# Shaping a nanobody against a cyclophilin-like domain

The target is a cyclophilin-like domain-containing protein from Furfurilactobacillus: MIGNVSLQTCKQGYEFELIENNLSESFYHLLPVFIDLYVGQDTRYWGYLPRKLNIENLPKIVMPPRRGLYYVPSLQTVTIYYRDAISEPANDLYLLGRPKKNLETLAQQANDIVIRAEFKF

The starting binder is a nanobody: QVQLVETGGGLVQAGGSLRLSCAASGNTSRIIATGWYRQAPGKQRELVAAIYKRGMTSYADSVQGRFTISRDNAKNAVYLQMNSLTPEDTAVYFCNAGVPDRDSPYGAIMYWGQGTQVTVSS

The predicted pose of the binder on its target:
């Protein structure tokens, strides 16, 4: 069973409920992992992953992305939208999961951060 | 604001080795990723290997186990050791560096070197 992932900062954890599919399974096999996150366009954080994830037979996001955790295969990055976007994505996005709680405190950090992505039961 | 210069390309027989070097200059303190891409005639540029700020590495499947990327922070240099070369490795190899940029829709500004030709004869 693929469950939740927590993205832990020094101050708090941010939990996402993963969609049960091959993408989440491949992401799950990276855990735990440290990710350097960089802020983008006041809506998201993004960071490189050490390996490609499996997007076989999955639909990409074509509408403005809602808050959530996403994978970008062309860059091999994970992206966290902490605010809903108002425009279509520039990158090919694939949905990993949805936040269990709002993400506004993540936005308030305002700086590039290091997180530890880990299982959460 | 970042300049990249590749050296080390050339002609080599199949099964041979080459070592590519990439020297970075300019405002290098903001670089978060450095890597190697290659482009064969008529093909799209593809990622070969990357090394990231904290030392994590990534490799294309086709080069895993044969190529090794490394970095010398004191010299602002990145290296690609290429072993067990085959004619399919023939391409122009480009050094690349990424700098985060809040305004970029891709999250970063990418800087490129001029490229160095690698030719592997059978």
């Amino acid at each position: 069973m693929i469950g939740n992932v927590s993205l832990q900062t020094c101050k708090q954890g941010y939990e996402f409920e993963l969609i049960e599919n091959n993408l989440s399974e491949s992401f799950y096999h990276l855990l735990p992992v440290f990710i350097d996150l960089y802020v983008g366009q006041d809506t998201r954080y993004w960071g490189y992953l050490p390996r490609k994830l499996n997007i076989e037979n999955l639909p990409k996001i074509v509408m403005p992305p809602r808050r959530g955790l996403y994978y970008v295969p062309s860059l091999q990055t994970v992206t966290i939208y902490y605010r809903d976007a108002i425009s279509e994505p520039a990158n090919d996005l694939y949905l990993l999961g949805r936040p269990k709680k709002n993400l506004e405190t993540l936005a308030q950090q305002a700086n590039d951060i290091v997180i530890r992505a880990e299982f959460k039961f | 604001q970042v300049q990249l210069v590749e050296t080390g390309g050339g002609l080599v027989q199949a099964g041979g080795s080459l070592r590519l070097s990439c020297a970075a200059s300019g405002n290098t303190s903001r670089i978060i990723a450095t890597g190697w891409y290659r482009q064969a005639p008529g093909k799209q540029r593809e990622l070969v290997a990357a090394i990231y700020k904290r030392g994590m590495t990534s490799y294309a499947d086709s080069v895993q186990g044969r190529f090794t990327i490394s970095r010398d922070n004191a010299k602002n240099a990145v290296y690609l050791q290429m072993n067990s070369l085959t004619p399919e490795d023939t391409a122009v190899y480009f050094c690349n560096a990424g700098v985060p940029d809040r305004d970029s829709p891709y999250g970063a500004i990418m800087y490129w070197g001029q490229g160095t030709q690698v030719t592997v004869s059978s």

The site combines target strands, which carry Asp36, Tyr38, Arg44, Trp46, Tyr48 and Gln76, with loops bearing Pro50, Leu75, Ala90 and Asn91. The nanobody faces it with its binding loops, CDR1 to CDR3. Numbering runs sequentially along each chain and follows no antibody scheme.

All structures and binding changes here are computed, not measured. Each mutant is built on the best design so far and compared with it.

## The binding loops and the target's aromatic patch

Is complex formation favoured or disfavoured by p.Tyr106Trp?

Disfavoured, the prediction says, so Tyr106 stays. This CDR3 tyrosine only grazes target Arg44, Leu75, Ala90 and Asn91. Tryptophan settles against Asn91, while binder Arg54 gains target Phe34 and binder Met56 loses target Leu49. These exchanges do not clearly explain the decline.

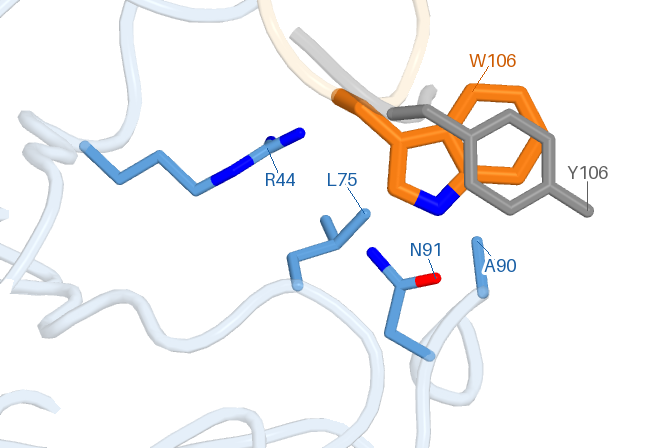
Binder p.Tyr106Trp, with the old side chain gray, the new one orange, and target Arg44, Leu75, Ala90 and Asn91 blue. Only one of the repeated predictions is pictured each time, with dashes for its possible hydrogen bonds; some don't hold up in repeat predictions, and the text doesn't count them.

Does p.Ser58Thr/p.Ala108Tyr weaken or strengthen the association?

It greatly weakens the predicted association and is dropped. In CDR2, threonine keeps serine's hydrogen bond to target Gln76. In CDR3, tyrosine keeps alanine's contact with target Trp46 and also reaches Leu75. Added bulk may fit poorly, but either mutation could be responsible.

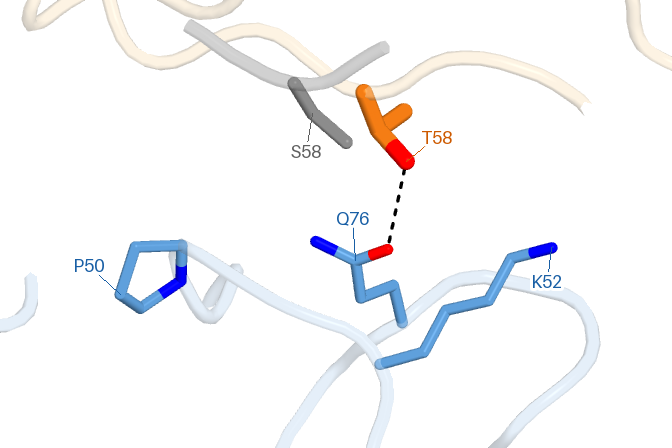
Binder p.Ser58Thr beside target Pro50, Lys52 and Gln76.

Would p.Tyr52Leu hurt how the binder sticks?

Yes, it is predicted to hurt badly, so Tyr52 stays. This CDR2 ring rests against target Tyr48, and with leucine the binder cannot be placed reliably. The contact may need a flat aromatic surface.

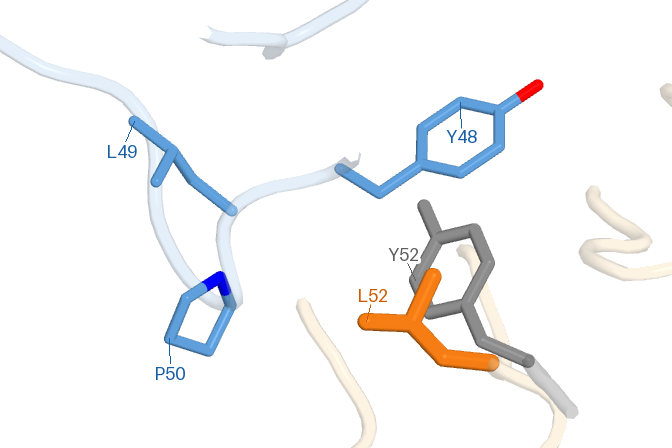
Binder p.Tyr52Leu beside target Tyr48, Leu49 and Pro50.

Does p.Ala108Val favour or disfavour the complex?

It favours the modelled complex and is carried forward. Both side chains lie against target Trp46, so no new partner explains the gain. Valine's extra carbons plausibly cover the indole ring better.

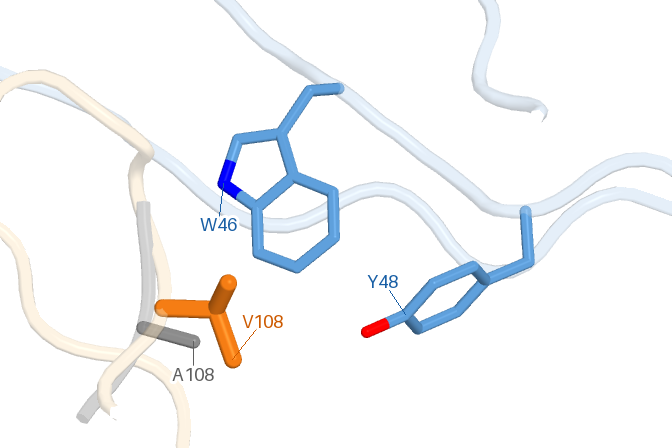
Binder p.Ala108Val beside target Trp46 and Tyr48.

Is the association weaker or stronger with p.Ile32Val/p.Ile109Thr?

Stronger, by prediction, and both mutations are kept. In CDR1, isoleucine touches target Tyr38, Trp46 and Tyr48, whereas valine retains only Tyr38. Binder position 109 has no lasting target contact either way. Elsewhere, binder Pro100 gains target Trp46, and binder Tyr106 trades packing against target Asn91 for a hydrogen bond through its own backbone. CDR3 may sit better, though neither mutation can be credited alone.

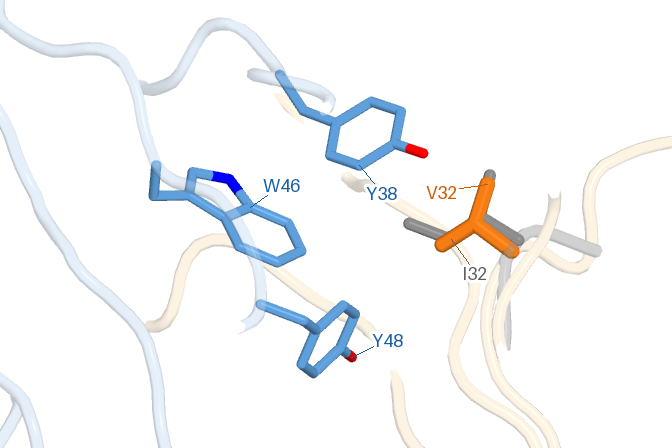
Binder p.Ile32Val beside target Tyr38, Trp46 and Tyr48.

Would p.Gly107Tyr harm the binder's hold?

Yes, a large loss is predicted, and the mutant is set aside. Glycine's backbone hydrogen-bonds to target Trp46. Tyrosine presses against target Arg44, Trp46, Val72, Leu75 and Thr79, but the binder shifts. Its Ser58 and Tyr106 lose hydrogen bonds to target Pro50 and Asn91, and its Val108 loses a contact with target Leu75. The ring seems to make room by displacing the binder.

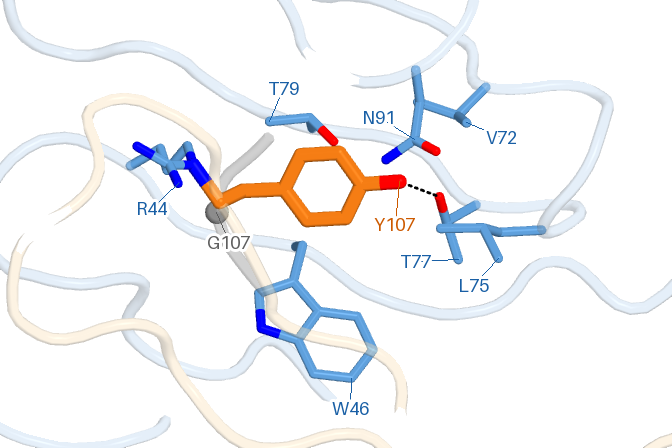
Binder p.Gly107Tyr, with the old binder laid onto the new pose, beside target Arg44, Trp46, Val72, Leu75 and Thr79.

Is complex formation favoured or disfavoured by p.Val32Asp?

Strongly disfavoured in the prediction, so Val32 stays. Valine leans on target Tyr38, while the aspartate mutant has no dependable bound arrangement. Stripping water from a charge beside these aromatic rings is probably costly.

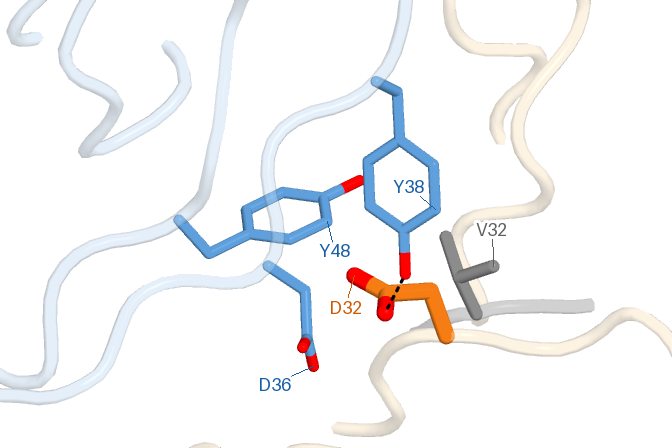
Binder p.Val32Asp beside target Asp36, Tyr38 and Tyr48.

Does p.Val32Ile/p.Tyr106Ser weaken or strengthen the association?

It sharply weakens the computed association and is dropped. Isoleucine regains target Trp46 and Tyr48, but serine only brushes the target, losing tyrosine's packing on Ala90 and backbone bond to Asn91. Binder Ser58 loses its bond to target Pro50, and binder Pro100 and Val108 part from target Trp46 and Leu75, respectively. The mutations' effects cannot be separated.

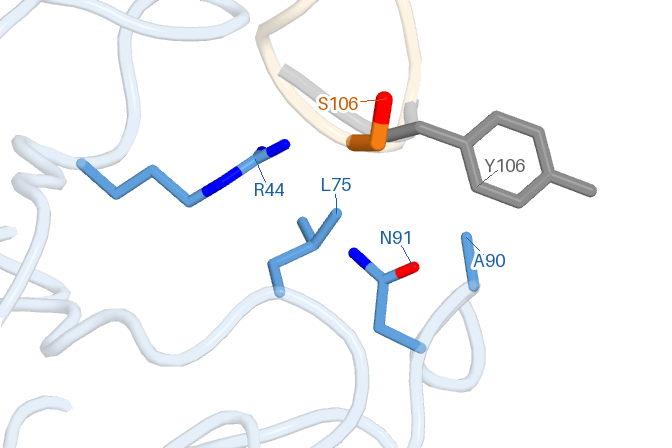
Binder p.Tyr106Ser beside target Arg44, Leu75, Ala90 and Asn91.

## CDR3 along the target's strands

Would p.Pro100Leu hurt binding?

No real effect is expected, and Pro100 stays. Leucine covers target Tyr38 and Trp46 as proline does. Backbone hydrogen bonds from binder Arg102, Tyr106 and Gly107 disappear, perhaps offset by Tyr106's new packing against target Leu75 and Asn91.

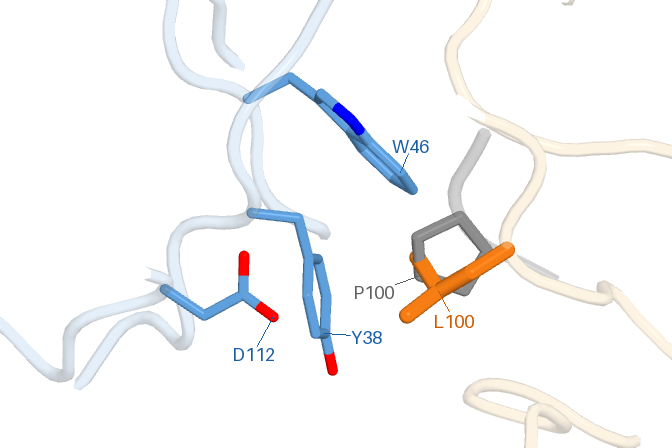
Binder p.Pro100Leu beside target Tyr38, Trp46 and Asp112.

Does p.Val108Pro favour or disfavour the complex?

Neither; predicted formation is about the same, so Val108 remains. Proline keeps valine's contacts with target Trp46 and Leu75, although binder Pro100 loses its packing and Gly107 its hydrogen bond with that tryptophan. Either compact, nonpolar side chain appears adequate.

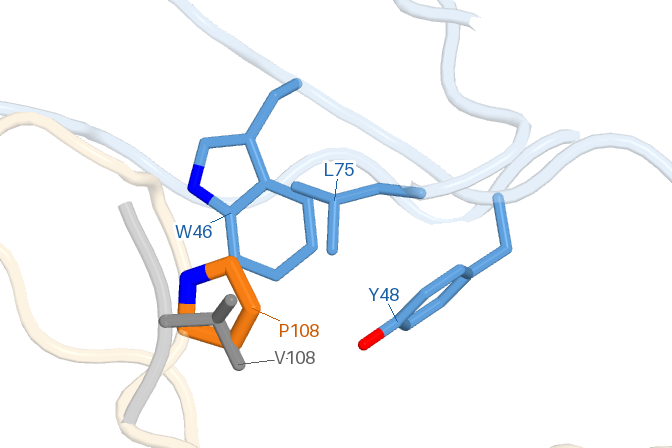
Binder p.Val108Pro beside target Trp46, Tyr48 and Leu75.

Is the association weaker or stronger with p.Met56Leu/p.Arg102Tyr?

Neither, as modelled, and the pair is not kept. Methionine spans target Tyr48, Leu49 and Pro50, while leucine reaches only Pro50. Tyrosine preserves arginine's contacts with target Val39 and Gln41, but replaces a salt bridge to Asp42 with a hydrogen bond to its backbone and packing along Gly40 to Asp42. Binder Asp103 and Ser104 add backbone bonds. Gains in CDR3 may balance losses in CDR2.

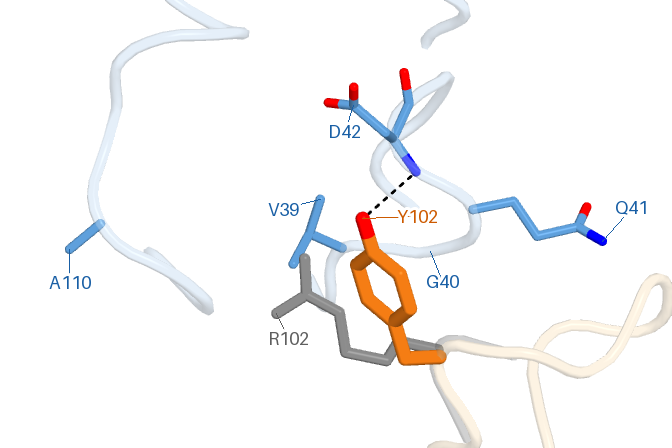
Binder p.Arg102Tyr beside target Val39, Gly40, Gln41 and Asp42.

## The polar contacts of CDR2

Would p.Ser58Pro hurt how the binder sticks?

Yes, severely in the prediction, so Ser58 stays. Serine touches target Pro50 and hydrogen-bonds to its backbone and to Gln76. Proline, which cannot donate a hydrogen bond, keeps only the packing, and binder Met56 leaves target Tyr48 and Leu49. A new bond from binder Tyr52 to the backbone of target Leu49 apparently cannot compensate.

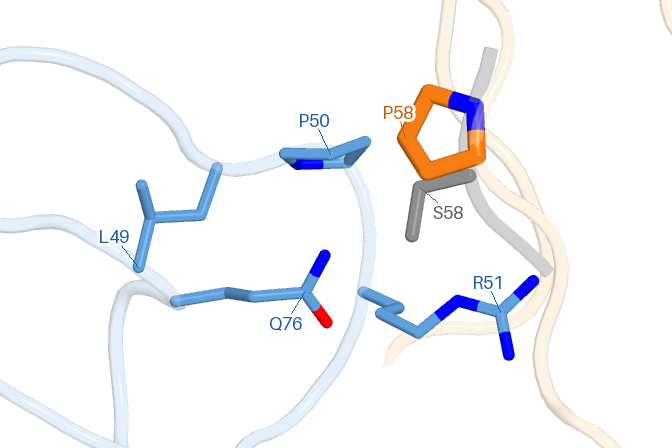
Binder p.Ser58Pro beside target Leu49, Pro50 and Gln76.

Is complex formation favoured or disfavoured by p.Arg54Ala?

Disfavoured, as computed, so Arg54 stays. Arginine lies against target Asp36 and forms a salt bridge with it, whereas alanine hardly reaches it. The missing charge pair is the likely cost.

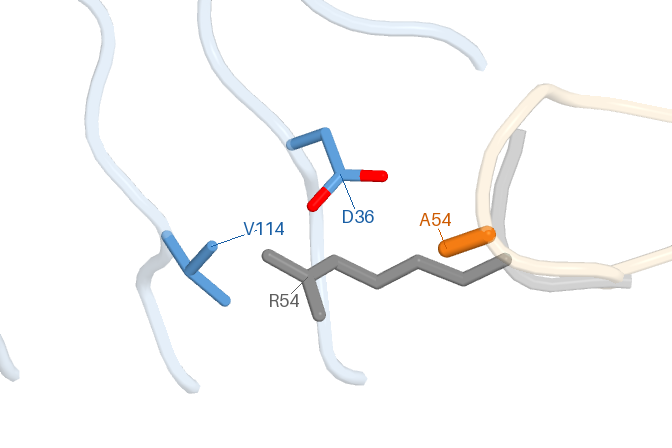
Binder p.Arg54Ala beside target Asp36 and Val114.

Does p.Ser58Arg weaken or strengthen the association?

It is expected to weaken it greatly and is dropped. Arginine still bonds to target Gln76 and reaches the backbone of Pro73, Ser74 and Leu75, but abandons Pro50. Binder Val108 also loses target Leu75. Despite the added hydrogen bonds, a long side chain seems to suit this spot poorly.

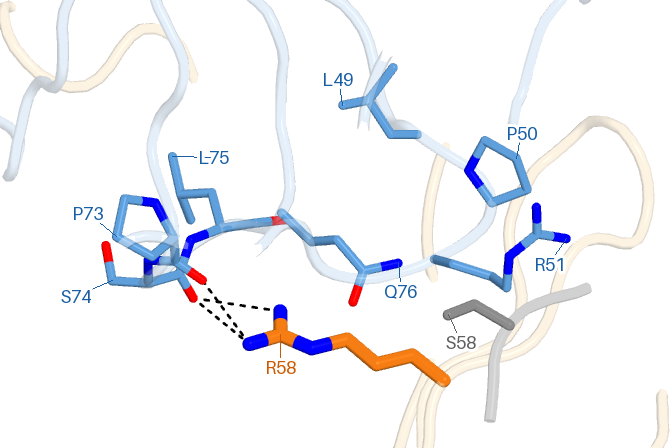
Binder p.Ser58Arg beside target Pro50, Pro73, Ser74, Leu75 and Gln76.

## Around target Arg44 and Asn91

Would p.Gly107Asp harm the binder's hold?

No, it is predicted to help, and it is carried forward. Glycine's backbone bond to target Trp46 gives way to packing against that residue and a salt bridge with target Arg44. Unlike tyrosine, aspartate appears small enough to fit while supplying a complementary charge.

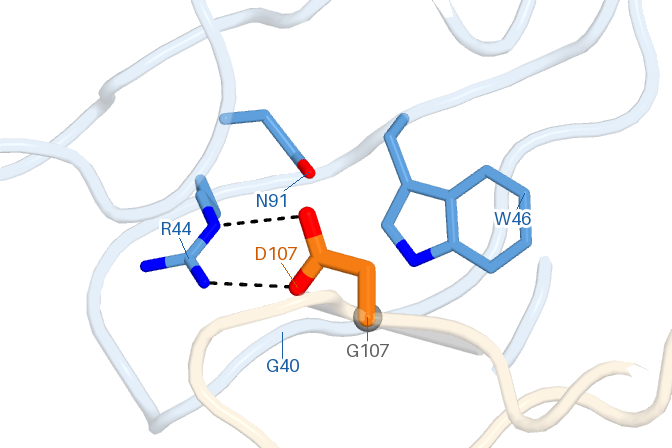
Binder p.Gly107Asp beside target Gly40, Arg44, Trp46 and Asn91.

Does p.Arg54Phe/p.Pro105Tyr favour or disfavour the complex?

It heavily disfavours the modelled complex and is dropped. Phenylalanine gives up the salt bridge to target Asp36 and moves onto Tyr48, Leu49 and Pro50. Tyrosine keeps proline's backbone bond to target Arg44 but loses Ala90. The binder shifts, its Ala33 and Met56 leaving target Tyr48 as its Arg30 and Lys53 find new salt bridges. Losing Arg54 probably contributes, given the alanine mutant, but tyrosine's share is unknown.

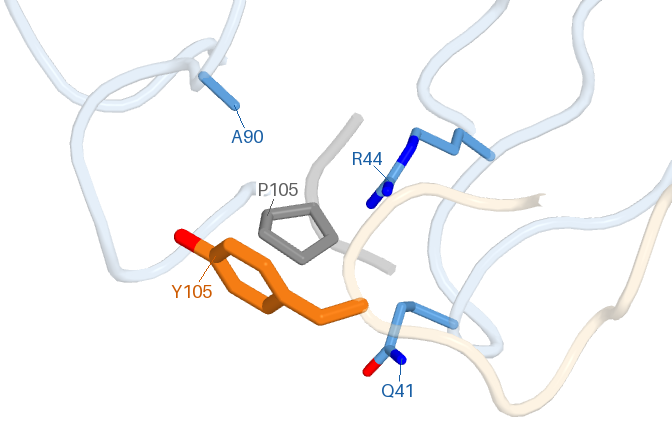
Binder p.Pro105Tyr beside target Gln41, Arg44 and Ala90.

Is the association weaker or stronger with p.Tyr106Thr?

Neither, by prediction, so Tyr106 stays. Threonine keeps the backbone bond to target Asn91 and packs there instead of on Ala90. The aromatic ring seems dispensable in this design.

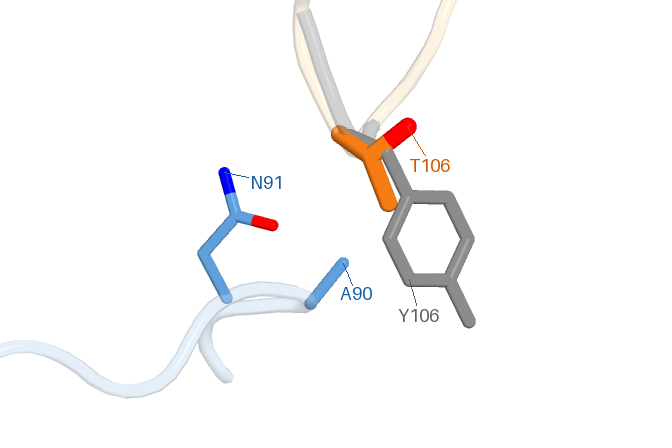
Binder p.Tyr106Thr beside target Ala90 and Asn91.

## The whole interface

The best design overall carries p.Ile32Val/p.Gly107Asp/p.Ala108Val/p.Ile109Thr. It is predicted to bind far better than the start, with a confidently modelled interface.

Its sequence is: QVQLVETGGGLVQAGGSLRLSCAASGNTSRIVATGWYRQAPGKQRELVAAIYKRGMTSYADSVQGRFTISRDNAKNAVYLQMNSLTPEDTAVYFCNAGVPDRDSPYDVTMYWGQGTQVTVSS

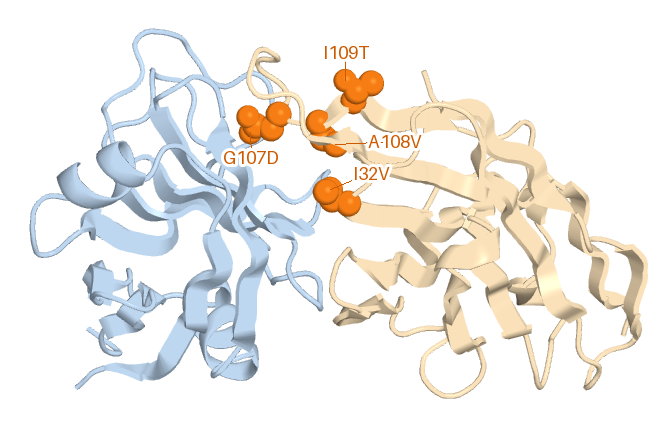
The final complex, with the target pale blue, the binder pale orange and side chains that differ from the start as orange spheres.

What does this target want from a binder?

The predictions favour nonpolar cover for the target's Tyr38, Trp46 and Tyr48. The binder supplies it through compact side chains at 32, 33 and 108, an aromatic ring at 52, methionine at 56, and proline or leucine at 100.

Around that patch they favour matched charges, with binder Arg54 facing target Asp36 and binder Asp107 facing target Arg44, plus a small hydrogen-bonding serine at binder position 58. The binder's backbone at 102, 105 and 106 adds bonds to target Gln41, Arg44 and Asn91.

On the binder, the predictions argue against aspartate at 32, leucine at 52, removing the charge at 54, proline or arginine at 58, tryptophan at 106 and tyrosine at 107. Extra contacts seem to bring little when they pull existing ones apart.